The target is a STAS domain-containing protein from Gallaecimonas.

Target sequence: MSLDIRWQSPELQLAGTLDRNTVPGLWQRRASFVGLKTLAVNGLDKVDTAGLAVLLDLCERYPEVRVTGASERLKKLAELGDLEDILPIEHS

Starting nanobody, numbered sequentially along its chain: QVQLQESGGGLVQAGDSLRLSCAASGRTSDIQAVGWFRQAPGKEREFVAGIYLFFNKTHYADFVKGRFTISRDNVKNTVYLQMNSLKPEDTAVYYCAADTELRDSLAESYFDYWGQGTQVTVSS

Every structure and every effect on binding described here comes from computation, not from experiment.

## Mutant 1

Could you assess whether F54W with L102F turns this nanobody into a better or a worse binder?

Result: A far worse binder, by prediction. In the parent, F54 of CDR2 rests on target T49 and L52. The binder's L102, in CDR3, lies against target D48, T49 and L77, with a backbone hydrogen bond to R73. The mutant cannot be placed reliably on the target. Added bulk may crowd this patch, but neither replacement can be blamed alone.

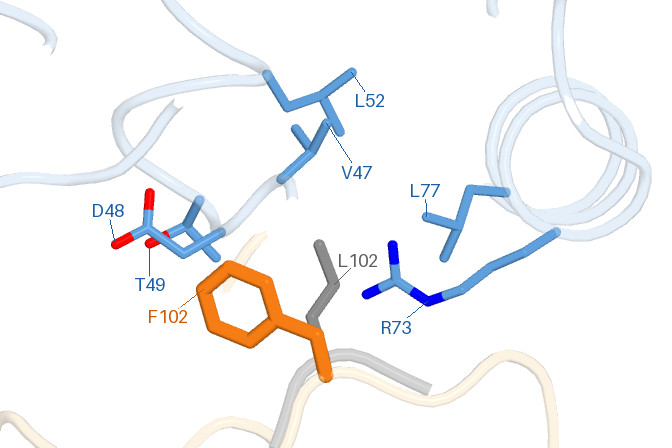
L102F is overlaid on the parent's pose, with the old side chain gray, the new one orange and target residues including D48, T49 and L77 blue. Here and below, any dashes link polar atoms that lie close in one sampled model; some don't hold up in repeat predictions, and the text doesn't count them.

## Mutant 2

Which bin fits K57L with L102V: stronger binder, weaker binder, or no change?

Result: Much weaker binder, as computed, with no dependable binding mode. Leucine cannot keep the salt bridge from binder K57 to target D82, and the shorter valine may not fill the space that L102 occupies. Either loss could matter.

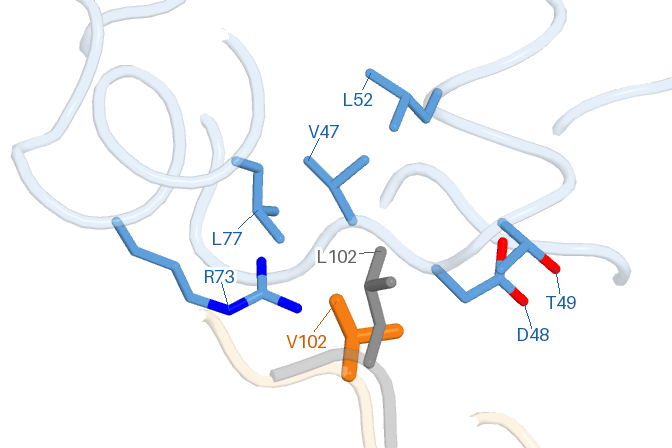
L102V is laid onto the parent's pose beside target D48, T49, R73 and L77.

## Mutant 3

Would F55R with R103W disrupt binding to the target?

Result: Yes, predicted binding is severely disrupted. The parent's F55 sits among target L52, L77, L80, G81 and L83, while its R103 only grazes L77 and L80. No convincing complex emerges for the mutant. A charged arginine probably suits this leucine-rich surface poorly, though the new tryptophan may contribute.

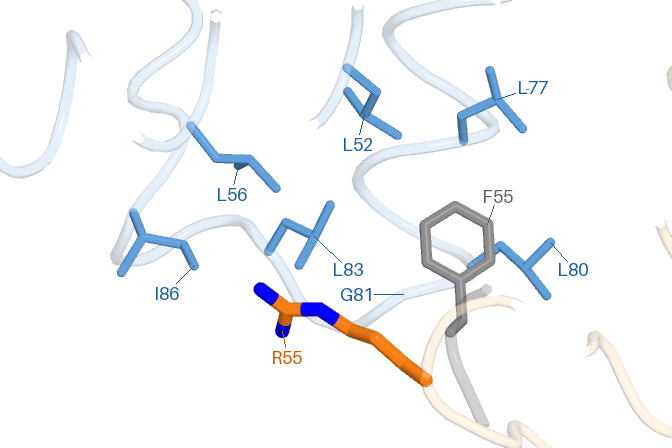
F55R is superimposed on the parent's pose among target L52, L77, L80 and L83.

## Mutant 4

How would you categorise F54Y with L102I: affinity-enhancing, affinity-reducing, or affinity-neutral?

Result: Strongly affinity-reducing in the model, which leaves the mutant's placement uncertain. Both replacements look mild: tyrosine adds a hydroxyl near target T49 and L52, and isoleucine moves a branch closer to the backbone. Every mutant that changes binder L102 has fared badly, suggesting that leucine's shape matters, although each carries a second replacement.

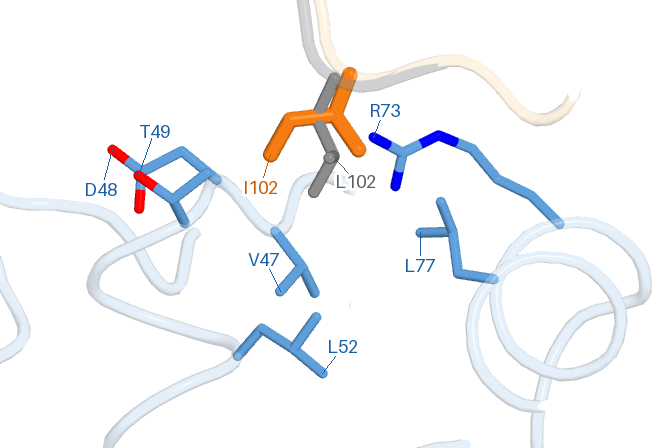
L102I is shown on the parent's pose with target D48, T49, R73 and L77.

## Mutant 5

Do Q32E, V34M, Y52W and D104I together make this a better binder?

Result: Yes, they are predicted to, and this mutant becomes the parent. Binder D104 contacts only target K76, whereas I104 also reaches L77, plausibly extending the hydrophobic contact. In CDR1, Q32 hardly meets target T49, but E32 presses against it and forms a hydrogen bond, despite the like charge of target D48 nearby. Binder W52 leans on target L80 as the tyrosine does, and position 34 makes no lasting contact before or after. The credit belongs to the set.

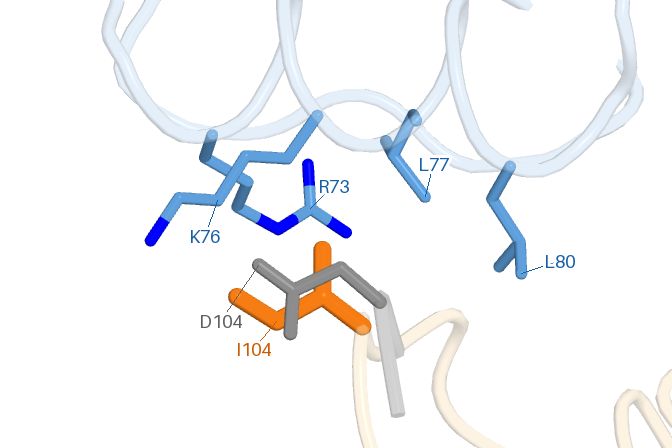
D104I is shown beside target R73, K76, L77 and L80.

## Mutant 6

Might the mutant with S29K and F55L be expected to bind the target more poorly?

Result: Yes, much poorer binding is expected. The parent's S29 makes a backbone hydrogen bond to target R20, and its F55 covers target L52, L77, L80 and G81. The mutant has no trustworthy bound structure. Lysine may be repelled by R20, and leucine, though hydrophobic, may cover too little of the surface under the ring.

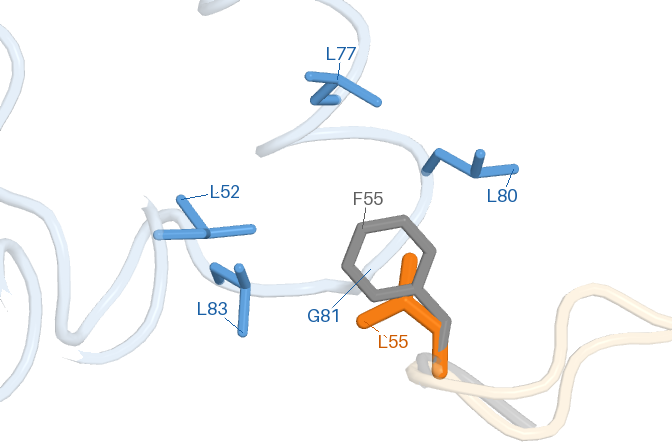
F55L is overlaid on the parent's pose near target L52, L77, L80 and G81.

## Mutant 7

Can you judge whether D30T with W52H gives a better or a worse binder?

Result: A worse binder, as modelled. Binder D30 forms a salt bridge with target R20, while T30 holds no steady contact. H52 still meets target L80, but with a smaller, more polar ring than tryptophan's. The lost charge pair is the most visible explanation, though the ring may also count.

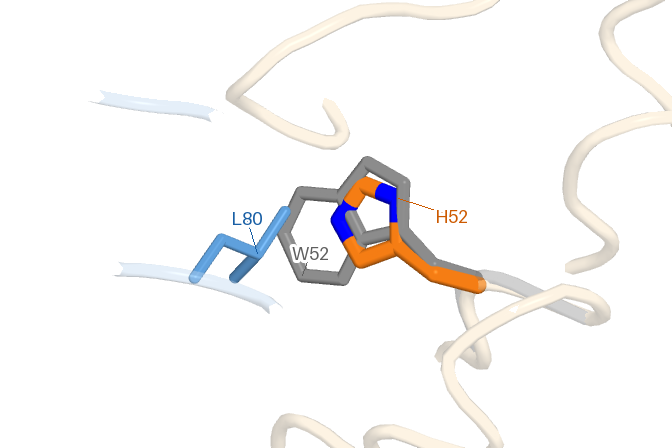
W52H is shown next to target L80.

## Mutant 8

Where would you sort D30S with I104P: stronger binder, weaker binder, or no change?

Result: Essentially no predicted change, so the parent stays. Binder S30 gives up the salt bridge and merely brushes target R20. P104 keeps isoleucine's contacts with target K76 and L77 and adds R73. Elsewhere, binder E101 gains contact with target K46, while F54 loses target L52 and F55 loses target L77. Gains and losses may cancel, and the D30 bridge appears dispensable in this combination.

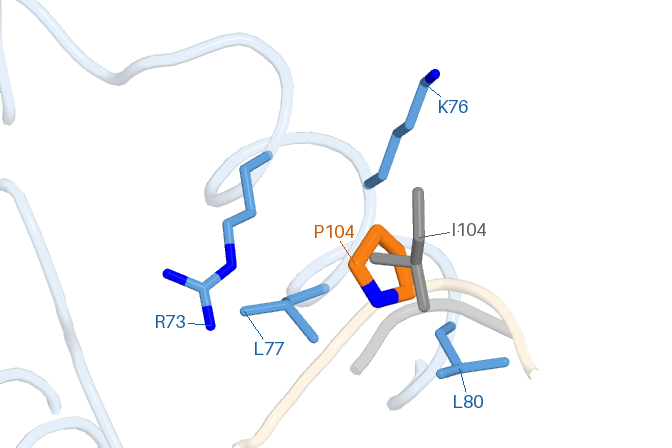
I104P is shown with target R73, K76, L77 and L80.

## Mutant 9

Would E32H with K57V disrupt binding?

Result: Yes, computed binding is badly disrupted, and no reliable arrangement is found. The replacements remove both the glutamate that hydrogen-bonds to target T49 and the lysine that pairs with target D82. These polar contacts may help orient the nanobody, but their effects are not separated here.

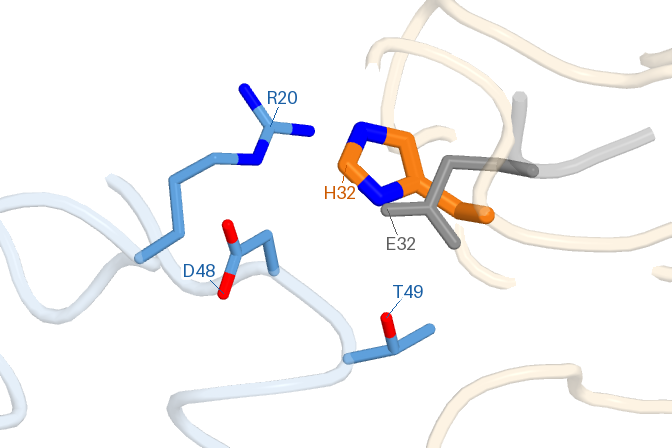
E32H is shown near target R20, D48 and T49.

## Mutant 10

Is the combination of D30E, F54L, R103K and I104L affinity-enhancing, affinity-reducing, or affinity-neutral?

Result: Sharply affinity-reducing, by prediction. In the parent, D30 pairs with target R20, F54 meets target T49 and L52, I104 meets target K76 and L77, and R103 makes only glancing contact. Each replacement preserves charge or hydrophobicity, so reach and shape probably matter too. Without a credible model of the complex, the cause stays open.

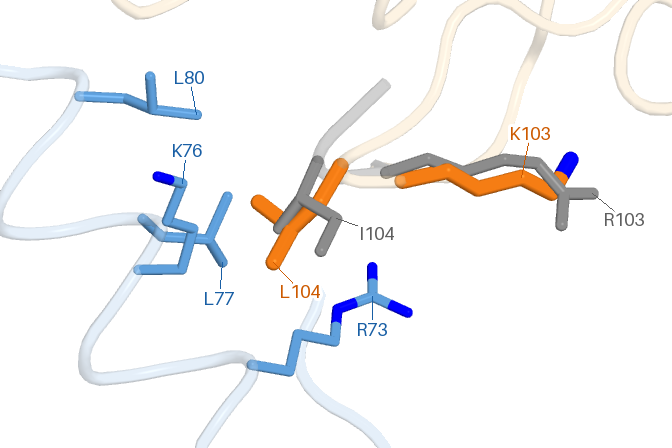
I104L and R103K are shown beside target R73, K76, L77 and L80.

## Mutant 11

Does F54W with N56D make this a better binder?

Result: Yes, a far better one in the prediction, and both replacements are carried forward. Binder W54 keeps phenylalanine's contacts with target T49 and L52 and extends to A53 and L56, although binder F55 loses touch with target L77. Position 56 of the binder has no persistent contact in either form.

The larger ring plausibly buries more of the target's helix, but N56D may help indirectly. Since F54W also appears in mutant 1, that loss may owe more to L102F or to the different parent.

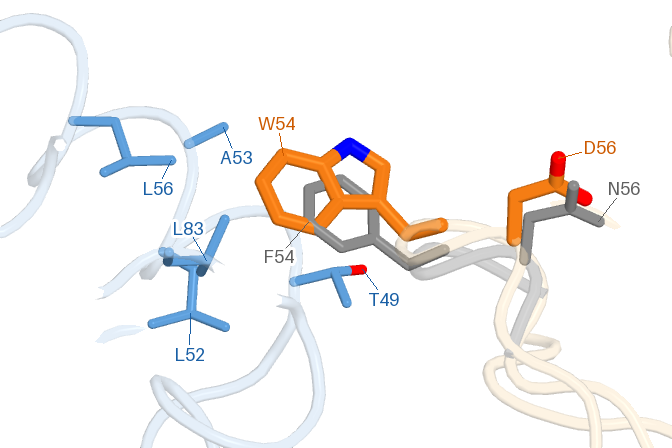
F54W and N56D are shown with target T49, L52, A53 and L56.

## Mutant 12

Might S29T, D30N, T100F and R103M be expected to weaken binding?

Result: Yes, far poorer binding is expected, with no well-defined complex. The parent's S29 and T100 skim target R20, and its R103 skims target L77 and L80. Binder D30 engages R20 closely, with a salt bridge and a backbone hydrogen bond. Asparagine removes that negative charge, and a bulky F100 could crowd the same arginine, but four replacements leave the cause uncertain.

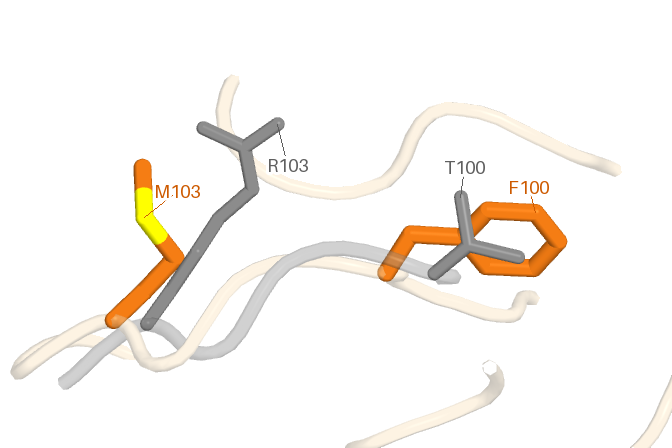
R103M and T100F are shown with no target residue near enough to draw.

## Mutant 13

Could you assess whether E101D with R103N yields a better or a worse binder?

Result: A better binder, as computed, and the new parent. Binder D101 retains glutamate's salt bridge to target K46. N103, like the arginine, only brushes target L77 and L80, and adds a faint contact with R73. These contacts do not clearly explain the gain. One possibility is that shedding a positive charge helps near target R73 and K76.

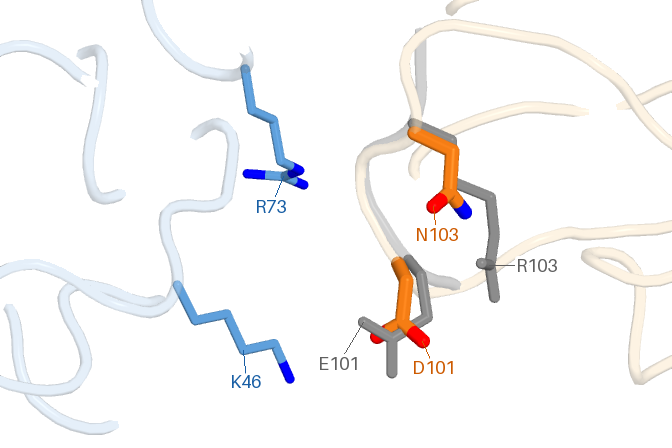
R103N and E101D are shown with target K46 and R73.

## Mutant 14

Which bin takes D30R with F55Y: stronger binder, weaker binder, or no change?

Result: Much weaker binder in the model, which cannot settle on a placement. At binder position 30, a like charge replaces the salt-bridge partner of target R20. Tyrosine brings a hydroxyl to where F55 meets target L52, L80 and G81, a largely nonpolar patch. Both changes are plausibly costly.

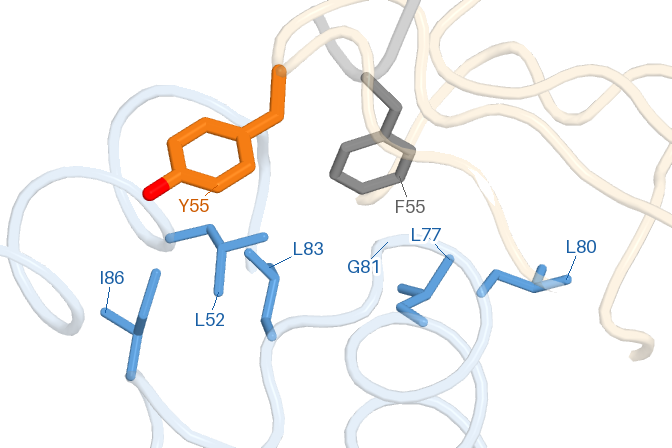
F55Y is shown among target L52, L77, L80, G81 and L83.

## Mutant 15

Would F55Y with K57L disrupt binding to the target?

Result: Yes, heavy disruption is predicted, and the bound geometry is unresolved. The hydroxyl again faces the target's leucine patch, while the salt bridge to target D82 is removed. Each replacement has now fared badly with two different partners, which casts suspicion on both without isolating either.

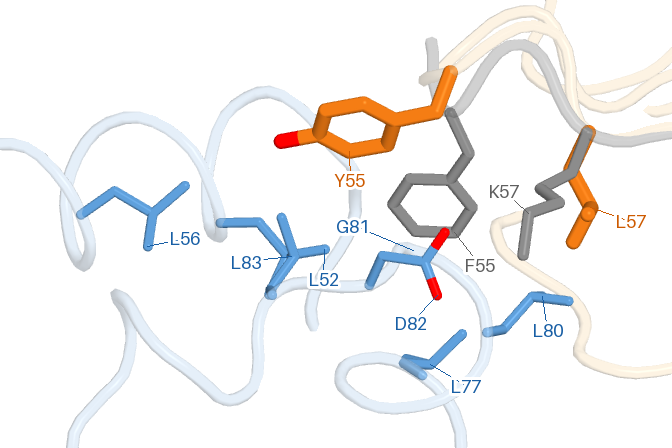
F55Y and K57L are laid onto the parent's pose near target L52, L80, G81 and D82.

## Mutant 16

How would you categorise S29N with N103T: affinity-enhancing, affinity-reducing, or affinity-neutral?

Result: Affinity-reducing, as modelled. Binder N29 gains a backbone hydrogen bond to target R20, which serine scarcely reaches. T103 keeps a light contact with target L80 but loses those with R73 and L77. Such small shifts do not readily explain the decline, and an extra hydrogen bond is evidently no guarantee of a gain.

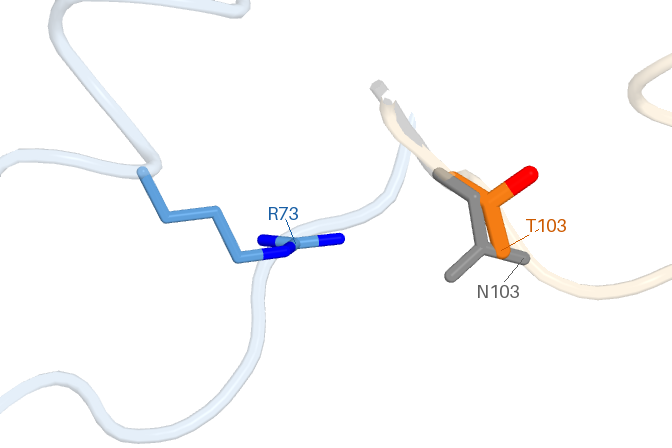
N103T is shown beside target R73.

## Mutant 17

Does E32S with W52Y make this a better binder?

Result: No, it is predicted to be far worse, with no secure fit to the target. The parent's E32 now forms a salt bridge with target R20 and hydrogen-bonds to both the side chain and backbone of T49. Serine lacks the charge and probably the reach to do this. Tyrosine at binder position 52 contacts target L80 in the starting design, so E32S seems the likelier cause, though it is not tested alone.

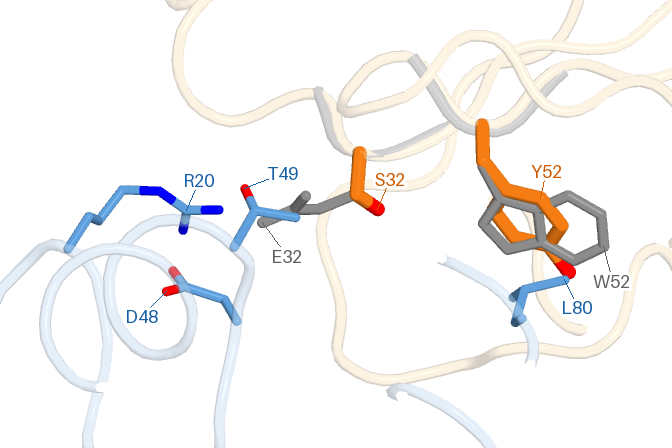
E32S and W52Y are overlaid on the parent's pose with target R20, D48, T49 and L80.

## What the predictions favor

The best design is mutant 13, predicted to bind far better than the start. It carries Q32E, V34M, Y52W, F54W, N56D, E101D, R103N and D104I.

Final sequence: QVQLQESGGGLVQAGDSLRLSCAASGRTSDIEAMGWFRQAPGKEREFVAGIWLWFDKTHYADFVKGRFTISRDNVKNTVYLQMNSLKPEDTAVYYCAADTDLNISLAESYFDYWGQGTQVTVSS

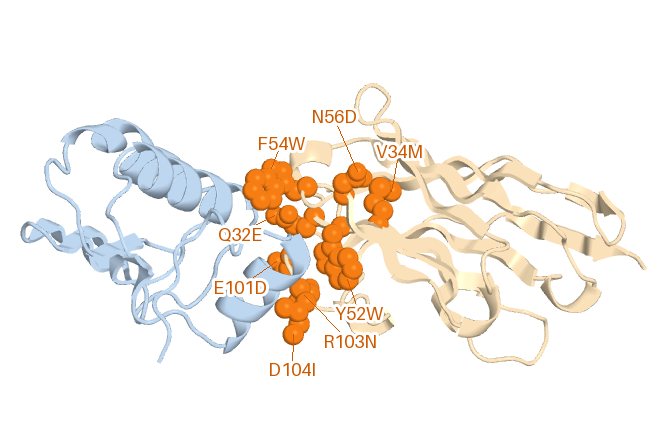
The whole final complex shows the target in pale blue and the binder in pale orange, with side chains that differ from the start as orange spheres.

Because every mutant combines replacements, the preferences of single positions are inferences. The predictions favor a hydrophobic core against the target's helices. In CDR2, that means aromatic rings: W52 on target L80, W54 on target T49, L52 and A53, and F55 on target L52, L80 and G81. In CDR3, it means aliphatic side chains: L102 against target D48, T49 and L77, and I104 against target K76 and L77, where proline also seems tolerated.

Around this core, they favor complementary charges: binder D30 and E32 for target R20, binder D101 for target K46, and binder K57 for target D82. E32 also hydrogen-bonds to target T49, and neutral asparagine appears to suit the binder's lightly engaged position 103.

The predictions argue against replacing binder F55, K57 or L102, since every mutant that does so fares far worse, even with close substitutes at 55 and 102. They also discourage giving up the glutamate at 32 or placing a positive charge near target R20.